Biochemist: The target is a NADAR family protein from Williamsia: MTDPRPLVIGSFTGAYAYLASAAPVPTPFRGTVFSSSEHAFAAARAAHPDDVVHIASIESAEDATAFGESVEAVEDWGVDRYQAMEIIVAAKFAHNADLGVALAATMGSVLVNGNTAHDQIWGTCVCPEHIDVDGDNALGVILMSVRMRLAAELAAPDPLETESP

The starting binder is: MDEEEKFLFFLKSFKIEEFKEILEKLLDKLDKKYKKKFKNSKNSDLIRFQLKKAKEDLDEIKEKGFDDEEIIIDFGLMILLIWRLFRKKQ

Structure prediction before any mutation:
């Protein structure tokens, strides 16, 4: 007997690992296909084209994030980062259609980017220090917005199919 | 968690044709609350971004005539998460 899908998906691991920004999922952004959403996000922050090129060459998402944090950021990054992440996540699931279907199949579940890395911006940290302090969970909310739009697009009539001969 | 279950149950008690209007009114209330009390909060930029995207998504749902209950309920759950940003300690 299979269990129903949980109301809250609180960790982007196991069957849900593809939801994590560090997942090794090809992610197009500004003309480059990055190895992960974390690579693309680091590149979005980087002010200088040489740093963007270097980020694209880095193998691991962890190293890409570390390098991206060490370089000069574009102006207004504090404001622009949310829109950048939304664009990146939308591109990830549009480019990888099977993962887009998988994301849409999580409809009805709240998506929470649970972590132990003290990230209270893009997720909610569940370490003992933060267990009673909710994070902003911005990645989770962005994923749910992208999920809703993907599901709506899949339900919409194809304009070419409705065209009269 | 327990709040999510109660909110989901509340949403499922409405007829599908009423959902879009109820969610629109909720977004309007959140937008007014943001402008009145949260423009200078620590997470002001996130709240503004999420409200803008939610309004655009709702407009798209309404414009395309989507009546899929699962999509509208899922949108409601996203609104619940945005609403929680207003209840966090500053």

Structural biologist: All the structures and binding changes here are computed predictions, and none is confirmed by measurement.

Biochemist: Is there any binding benefit from L46M?

Structural biologist: None, it's a predicted liability. Leu46, in binder helix 3, rests against the target's Tyr82, Asp136 and Ala138. Methionine keeps the first two but loses Ala138, so its flexible, unbranched chain may fit less snugly. The starting design remains the parent sequence.

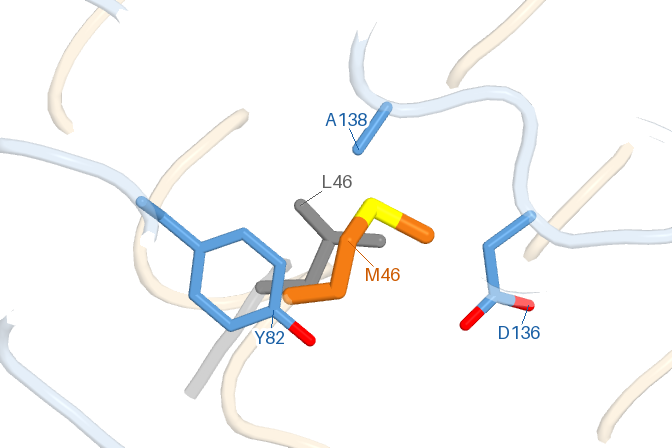
L46M beside target Tyr82, Asp136 and Ala138, with the old side chain gray, the new one orange and the target's residues blue. The close-ups each come from a single predicted structure, whose polar contacts are dashed; the description keeps to bonds found in a majority of the models.

Biochemist: Judge Q50S/D57P/K88E: does binding drop?

Structural biologist: Yes, predicted binding drops steeply, and no reliable complex emerges. In the parent sequence, binder Gln50 touches target Val141, Asp57 bonds with target Ser145 and Arg149, and Lys88 forms a salt bridge to target Asp136. Proline could disrupt helix 3, and glutamate at 88 would face acidic residues, but the three effects can't be separated.

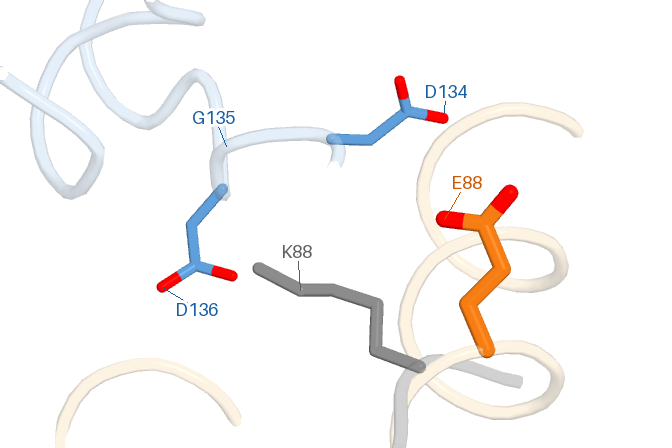
K88E with target Asp134, Gly135 and Asp136.

Biochemist: How does L85M compare with the parent sequence?

Structural biologist: It probably underperforms badly. Leu85, in binder helix 4, leans on target Asp136, and with methionine the binder can't be placed with confidence. That lone contact doesn't explain so large a loss.

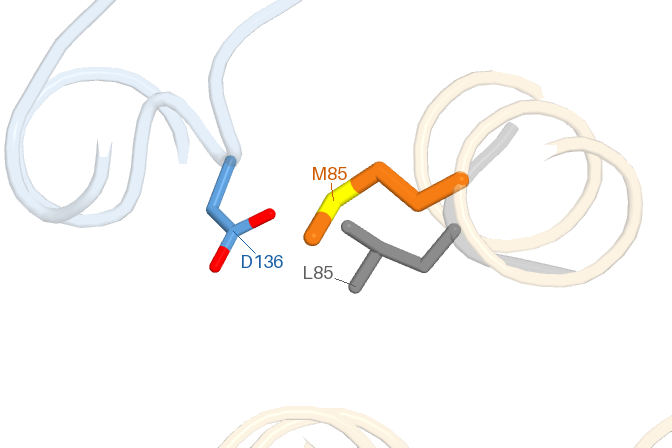
L85M with target Asp136.

Biochemist: How does binding shift, if at all, with D74N?

Structural biologist: It shifts sharply downward in the prediction. Asp74, in binder helix 4, forms a salt bridge with target Arg147 and a hydrogen bond to the Gly108 backbone. Neutral asparagine hydrogen-bonds to Arg147 and the Met144 backbone instead. Binder Leu46, Leu77 and Leu81 also lose contacts, suggesting that the new bonding unsettles the packing in this sequence.

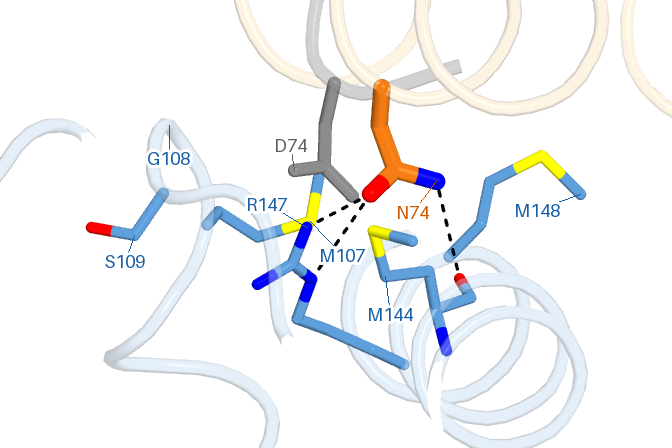
D74N with target Met107, Gly108, Met144 and Arg147.

Biochemist: Should F49T/F66D/M78N bind worse than the parent sequence?

Structural biologist: Yes, far worse by prediction, with no dependable binding position. Binder Phe49 normally lies against target Tyr82, Gln83, Glu86 and Ile142, Phe66 against Ala152, and Met78 against Met144 and Ser145. All three become smaller and polar, which plausibly removes hydrophobic packing, though this candidate can't apportion the blame.

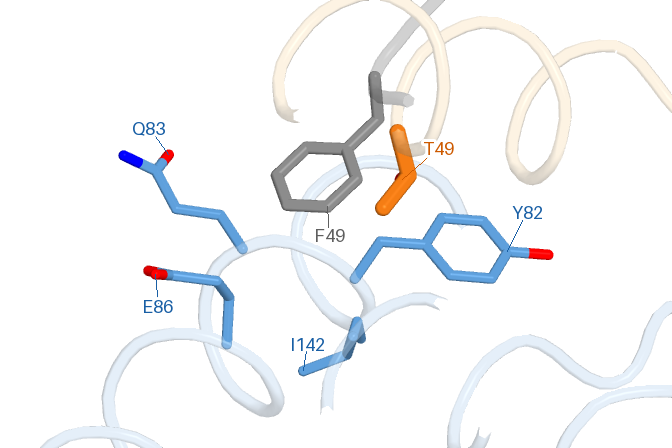
F49T, with the variant laid onto the earlier design's pose, beside target Tyr82, Gln83, Glu86 and Ile142.

Biochemist: Any benefit from M78N alone?

Structural biologist: None, it's a severe predicted liability even by itself, again leaving the complex uncertain. Met78 reaches from binder helix 4 to the target helix carrying Met144 and Ser145. Asparagine is probably too short and polar to fill that space.

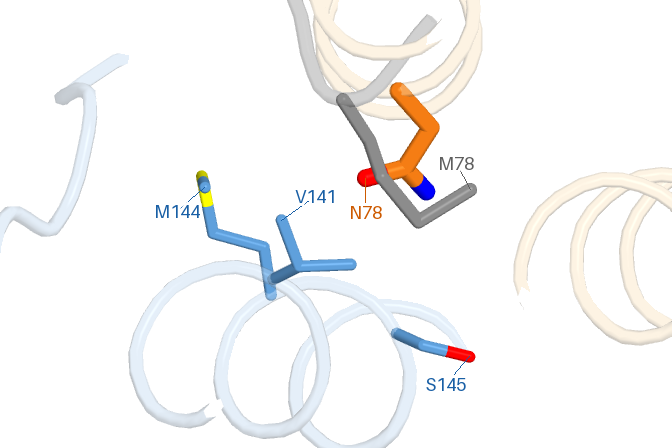
M78N with target Val141, Met144 and Ser145.

Biochemist: Does binding drop with L46I/D57E/L81F?

Structural biologist: Yes, it's predicted to drop heavily, with no trustworthy arrangement to inspect. The replacements alter the branching of binder Leu46 beside target Tyr82, lengthen Asp57 beside Ser145 and Arg149, and put a ring where Leu81 meets Val110, Val141 and Met144. Each keeps its general chemistry, so shape may be the trouble, but I can't say where.

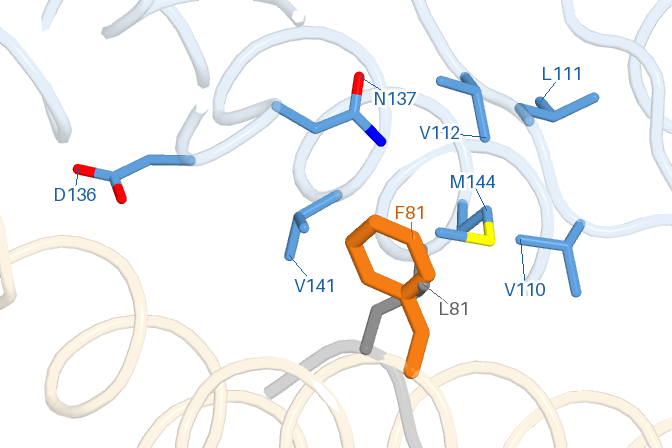
L81F with target Val110, Asn137, Val141 and Met144.

Biochemist: Evaluate L77F against the parent sequence.

Structural biologist: It probably underperforms by a wide margin. Leu77, in binder helix 4, sits against Gly108 and Val110 of a target loop, and phenylalanine retains only Val110. Binder Asp74 also loses its hydrogen bond to Gly108, and Leu81 loses Val110. The ring may disturb how its neighbors meet that loop.

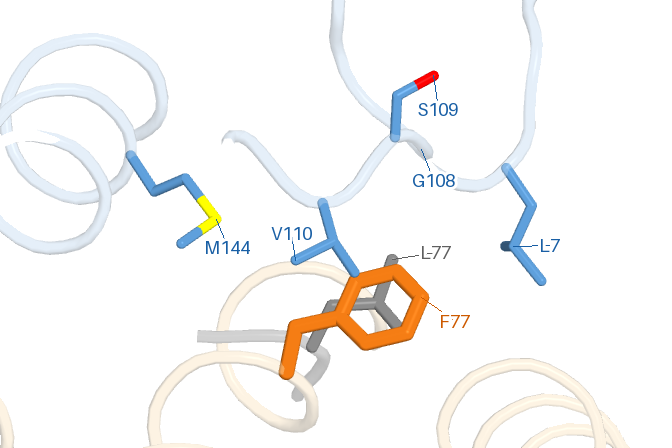
L77F with target Gly108, Ser109 and Val110.

Biochemist: Which way, if any, does I71F move binding?

Structural biologist: Upward, in the prediction. Ile71, in binder helix 4, meets a hydrophobic patch of target Met107, Met148, Ala151 and Ala152. Phenylalanine keeps all but Met148, so the contacts alone don't explain the gain, though a broad ring may cover the small alanines better. This candidate becomes the parent sequence.

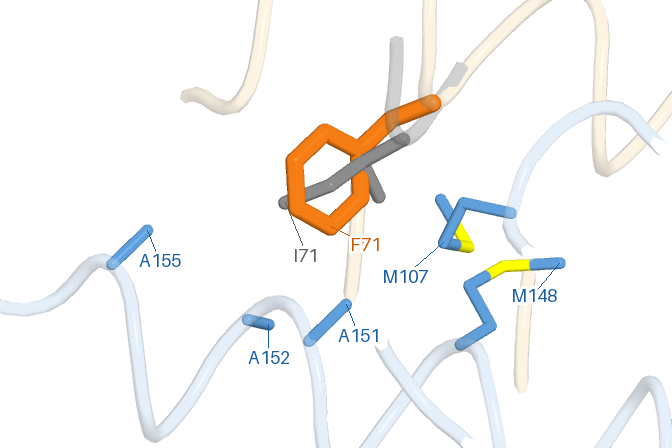
I71F with target Met107, Met148, Ala151 and Ala152.

Biochemist: Should we expect worse binding from E60M/L77F/L81R?

Structural biologist: Yes, it's predicted to be worse than the parent sequence. Binder Glu60 only grazes target Arg149, whereas methionine reaches Met148, Arg149 and Ala152. Phe77 keeps the leucine's contacts this time and adds target Leu7. Arginine at 81, however, holds only Val141, losing Val110 and Met144. A charge in that hydrophobic spot could outweigh the added packing, but it isn't tested alone.

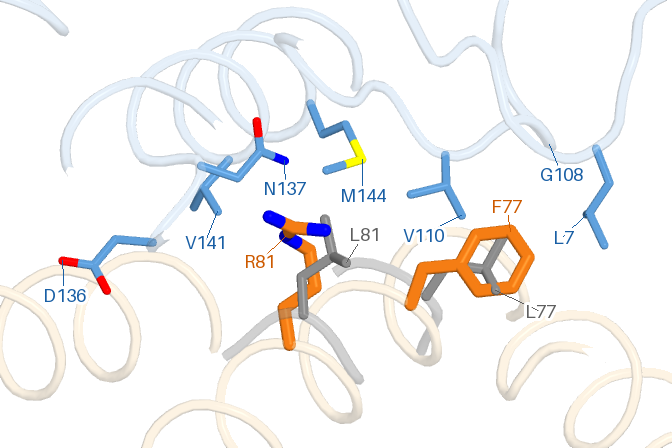
L81R and L77F with target Leu7, Gly108, Val110, Val141 and Met144.

Biochemist: Does K53L bring any benefit?

Structural biologist: Yes, a predicted benefit. Lys53, in binder helix 3, forms a salt bridge with target Glu86 but also sits near the positive Arg149. Leucine gives up the bridge and still lies against Glu86, while binder Asp57 gains packing on target Ser145 and Leu46 loses Ala138. Relief from repulsion may be worth more than the ion pair. The parent sequence now carries K53L/I71F.

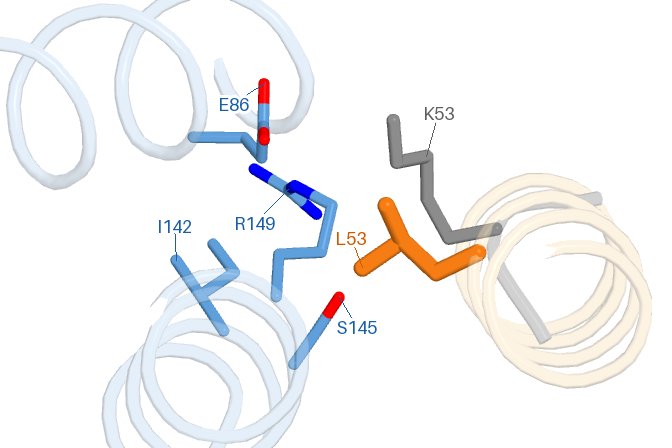
K53L with target Glu86, Ile142, Ser145 and Arg149.

Biochemist: Judge I82F: does binding fall?

Structural biologist: Yes, it falls a long way in the prediction. Ile82, in binder helix 4, just brushes target Val141, and phenylalanine makes no consistent contact with the target. The small contact changes hardly account for this, so the ring may be upsetting the binder's own packing.

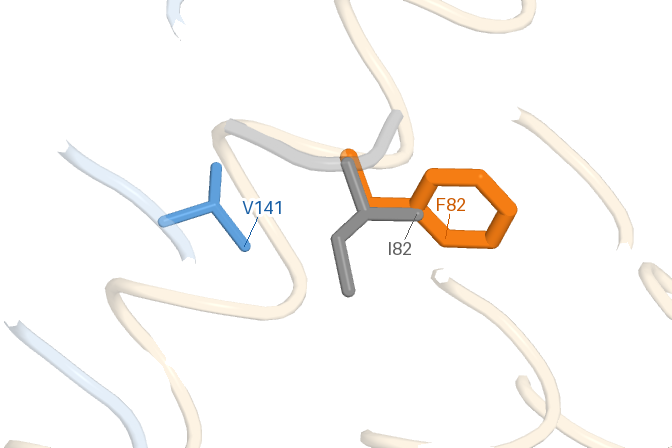
I82F with target Val141.

Biochemist: How does F66L/D74N/L81W compare with the parent sequence?

Structural biologist: It probably outperforms it, and all three replacements are carried forward. Phe66, in a binder loop, has no stable target contact by now, while leucine reaches target Ala152. Asn74 again trades the salt bridge and the Gly108 bond for hydrogen bonds to target Arg147 and the Met144 backbone. Tryptophan at 81 keeps target Val141 and exchanges Val110 for Asn137.

Elsewhere, binder Glu60 gains target Met148, Leu77 gains Met144 and Arg84 pairs with Asp134, while binder Glu4 and Phe75 lose contacts. No one replacement can take the credit. Since D74N alone is strongly unfavorable in the starting design, its effect seems to depend on its surroundings.

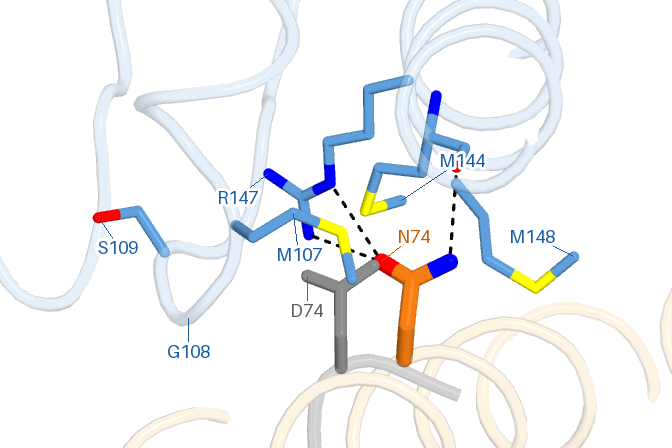
D74N with target Met107, Gly108, Met144 and Arg147.

Biochemist: Is there a shift in binding with E70D?

Structural biologist: No real shift is predicted. Glu70, in binder helix 4, touches target Met107. The shorter aspartate does too and adds a salt bridge to target Arg5, perhaps too exposed to water to matter. The parent sequence keeps glutamate.

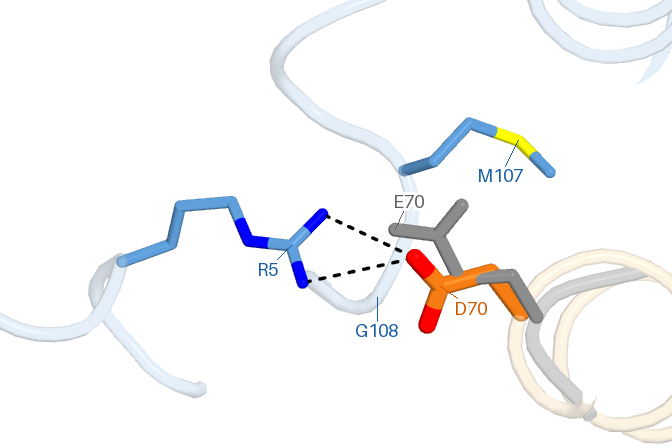
E70D with target Arg5, Met107 and Gly108.

Biochemist: Should D45A bind worse than the parent sequence?

Structural biologist: No, it's expected to bind about the same. At this position in binder helix 3, aspartate and alanine both touch target Val79, suggesting that the carboxylate contributes little. Asp45 stays.

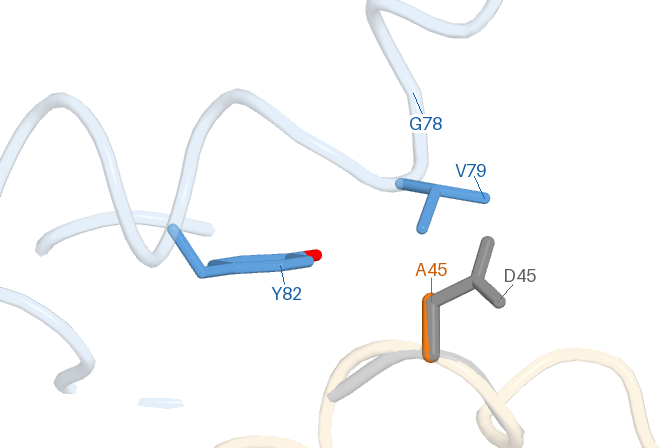
D45A with target Gly78, Val79 and Tyr82.

Biochemist: Which design is best overall?

Structural biologist: The one carrying K53L/F66L/I71F/D74N/L81W, which has a confidently modelled interface and is predicted to bind far better than the start: MDEEEKFLFFLKSFKIEEFKEILEKLLDKLDKKYKKKFKNSKNSDLIRFQLKLAKEDLDEIKEKGLDDEEFIINFGLMILWIWRLFRKKQ

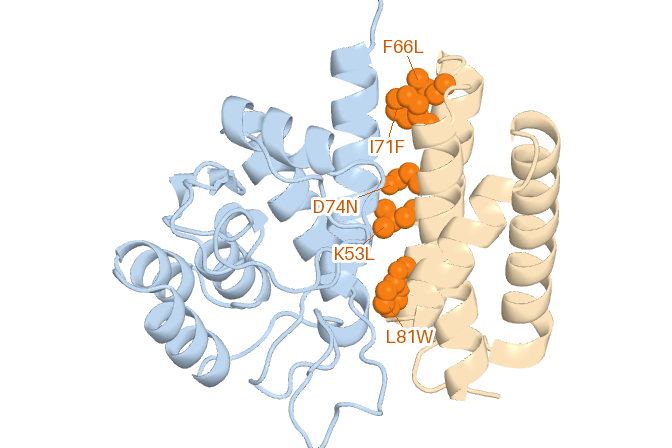
The whole final complex, with the target pale blue, the binder pale orange and the side chains that differ from the start as orange spheres.

Biochemist: So what does this target want from a binder?

Structural biologist: The predictions favor largely hydrophobic packing from binder helices 3 and 4, centered on the target helix running from Ala138 to Ala152. That means an aromatic ring at binder position 71 over target Met107 and the alanines, methionine at 78 against Met144 and Ser145, and leucine at 46, 77 and 85. At 53, between target Glu86 and Arg149, neutral leucine is preferred to lysine.

Binder Phe49 against target Tyr82 and Ile142, Asp57 bonded to Ser145, and Lys88 paired with Asp136 look worth keeping, though none is varied alone. Leu66, Asn74 and Trp81 are supported only as a set, while binder positions 45 and 70 tolerate the replacements tried.

The predictions argue against a short polar side chain at 78, phenylalanine at 77 or 82, methionine at 46 or 85 and, less certainly, proline at 57 or a charge at 81. They favor a close fit over simply adding salt bridges.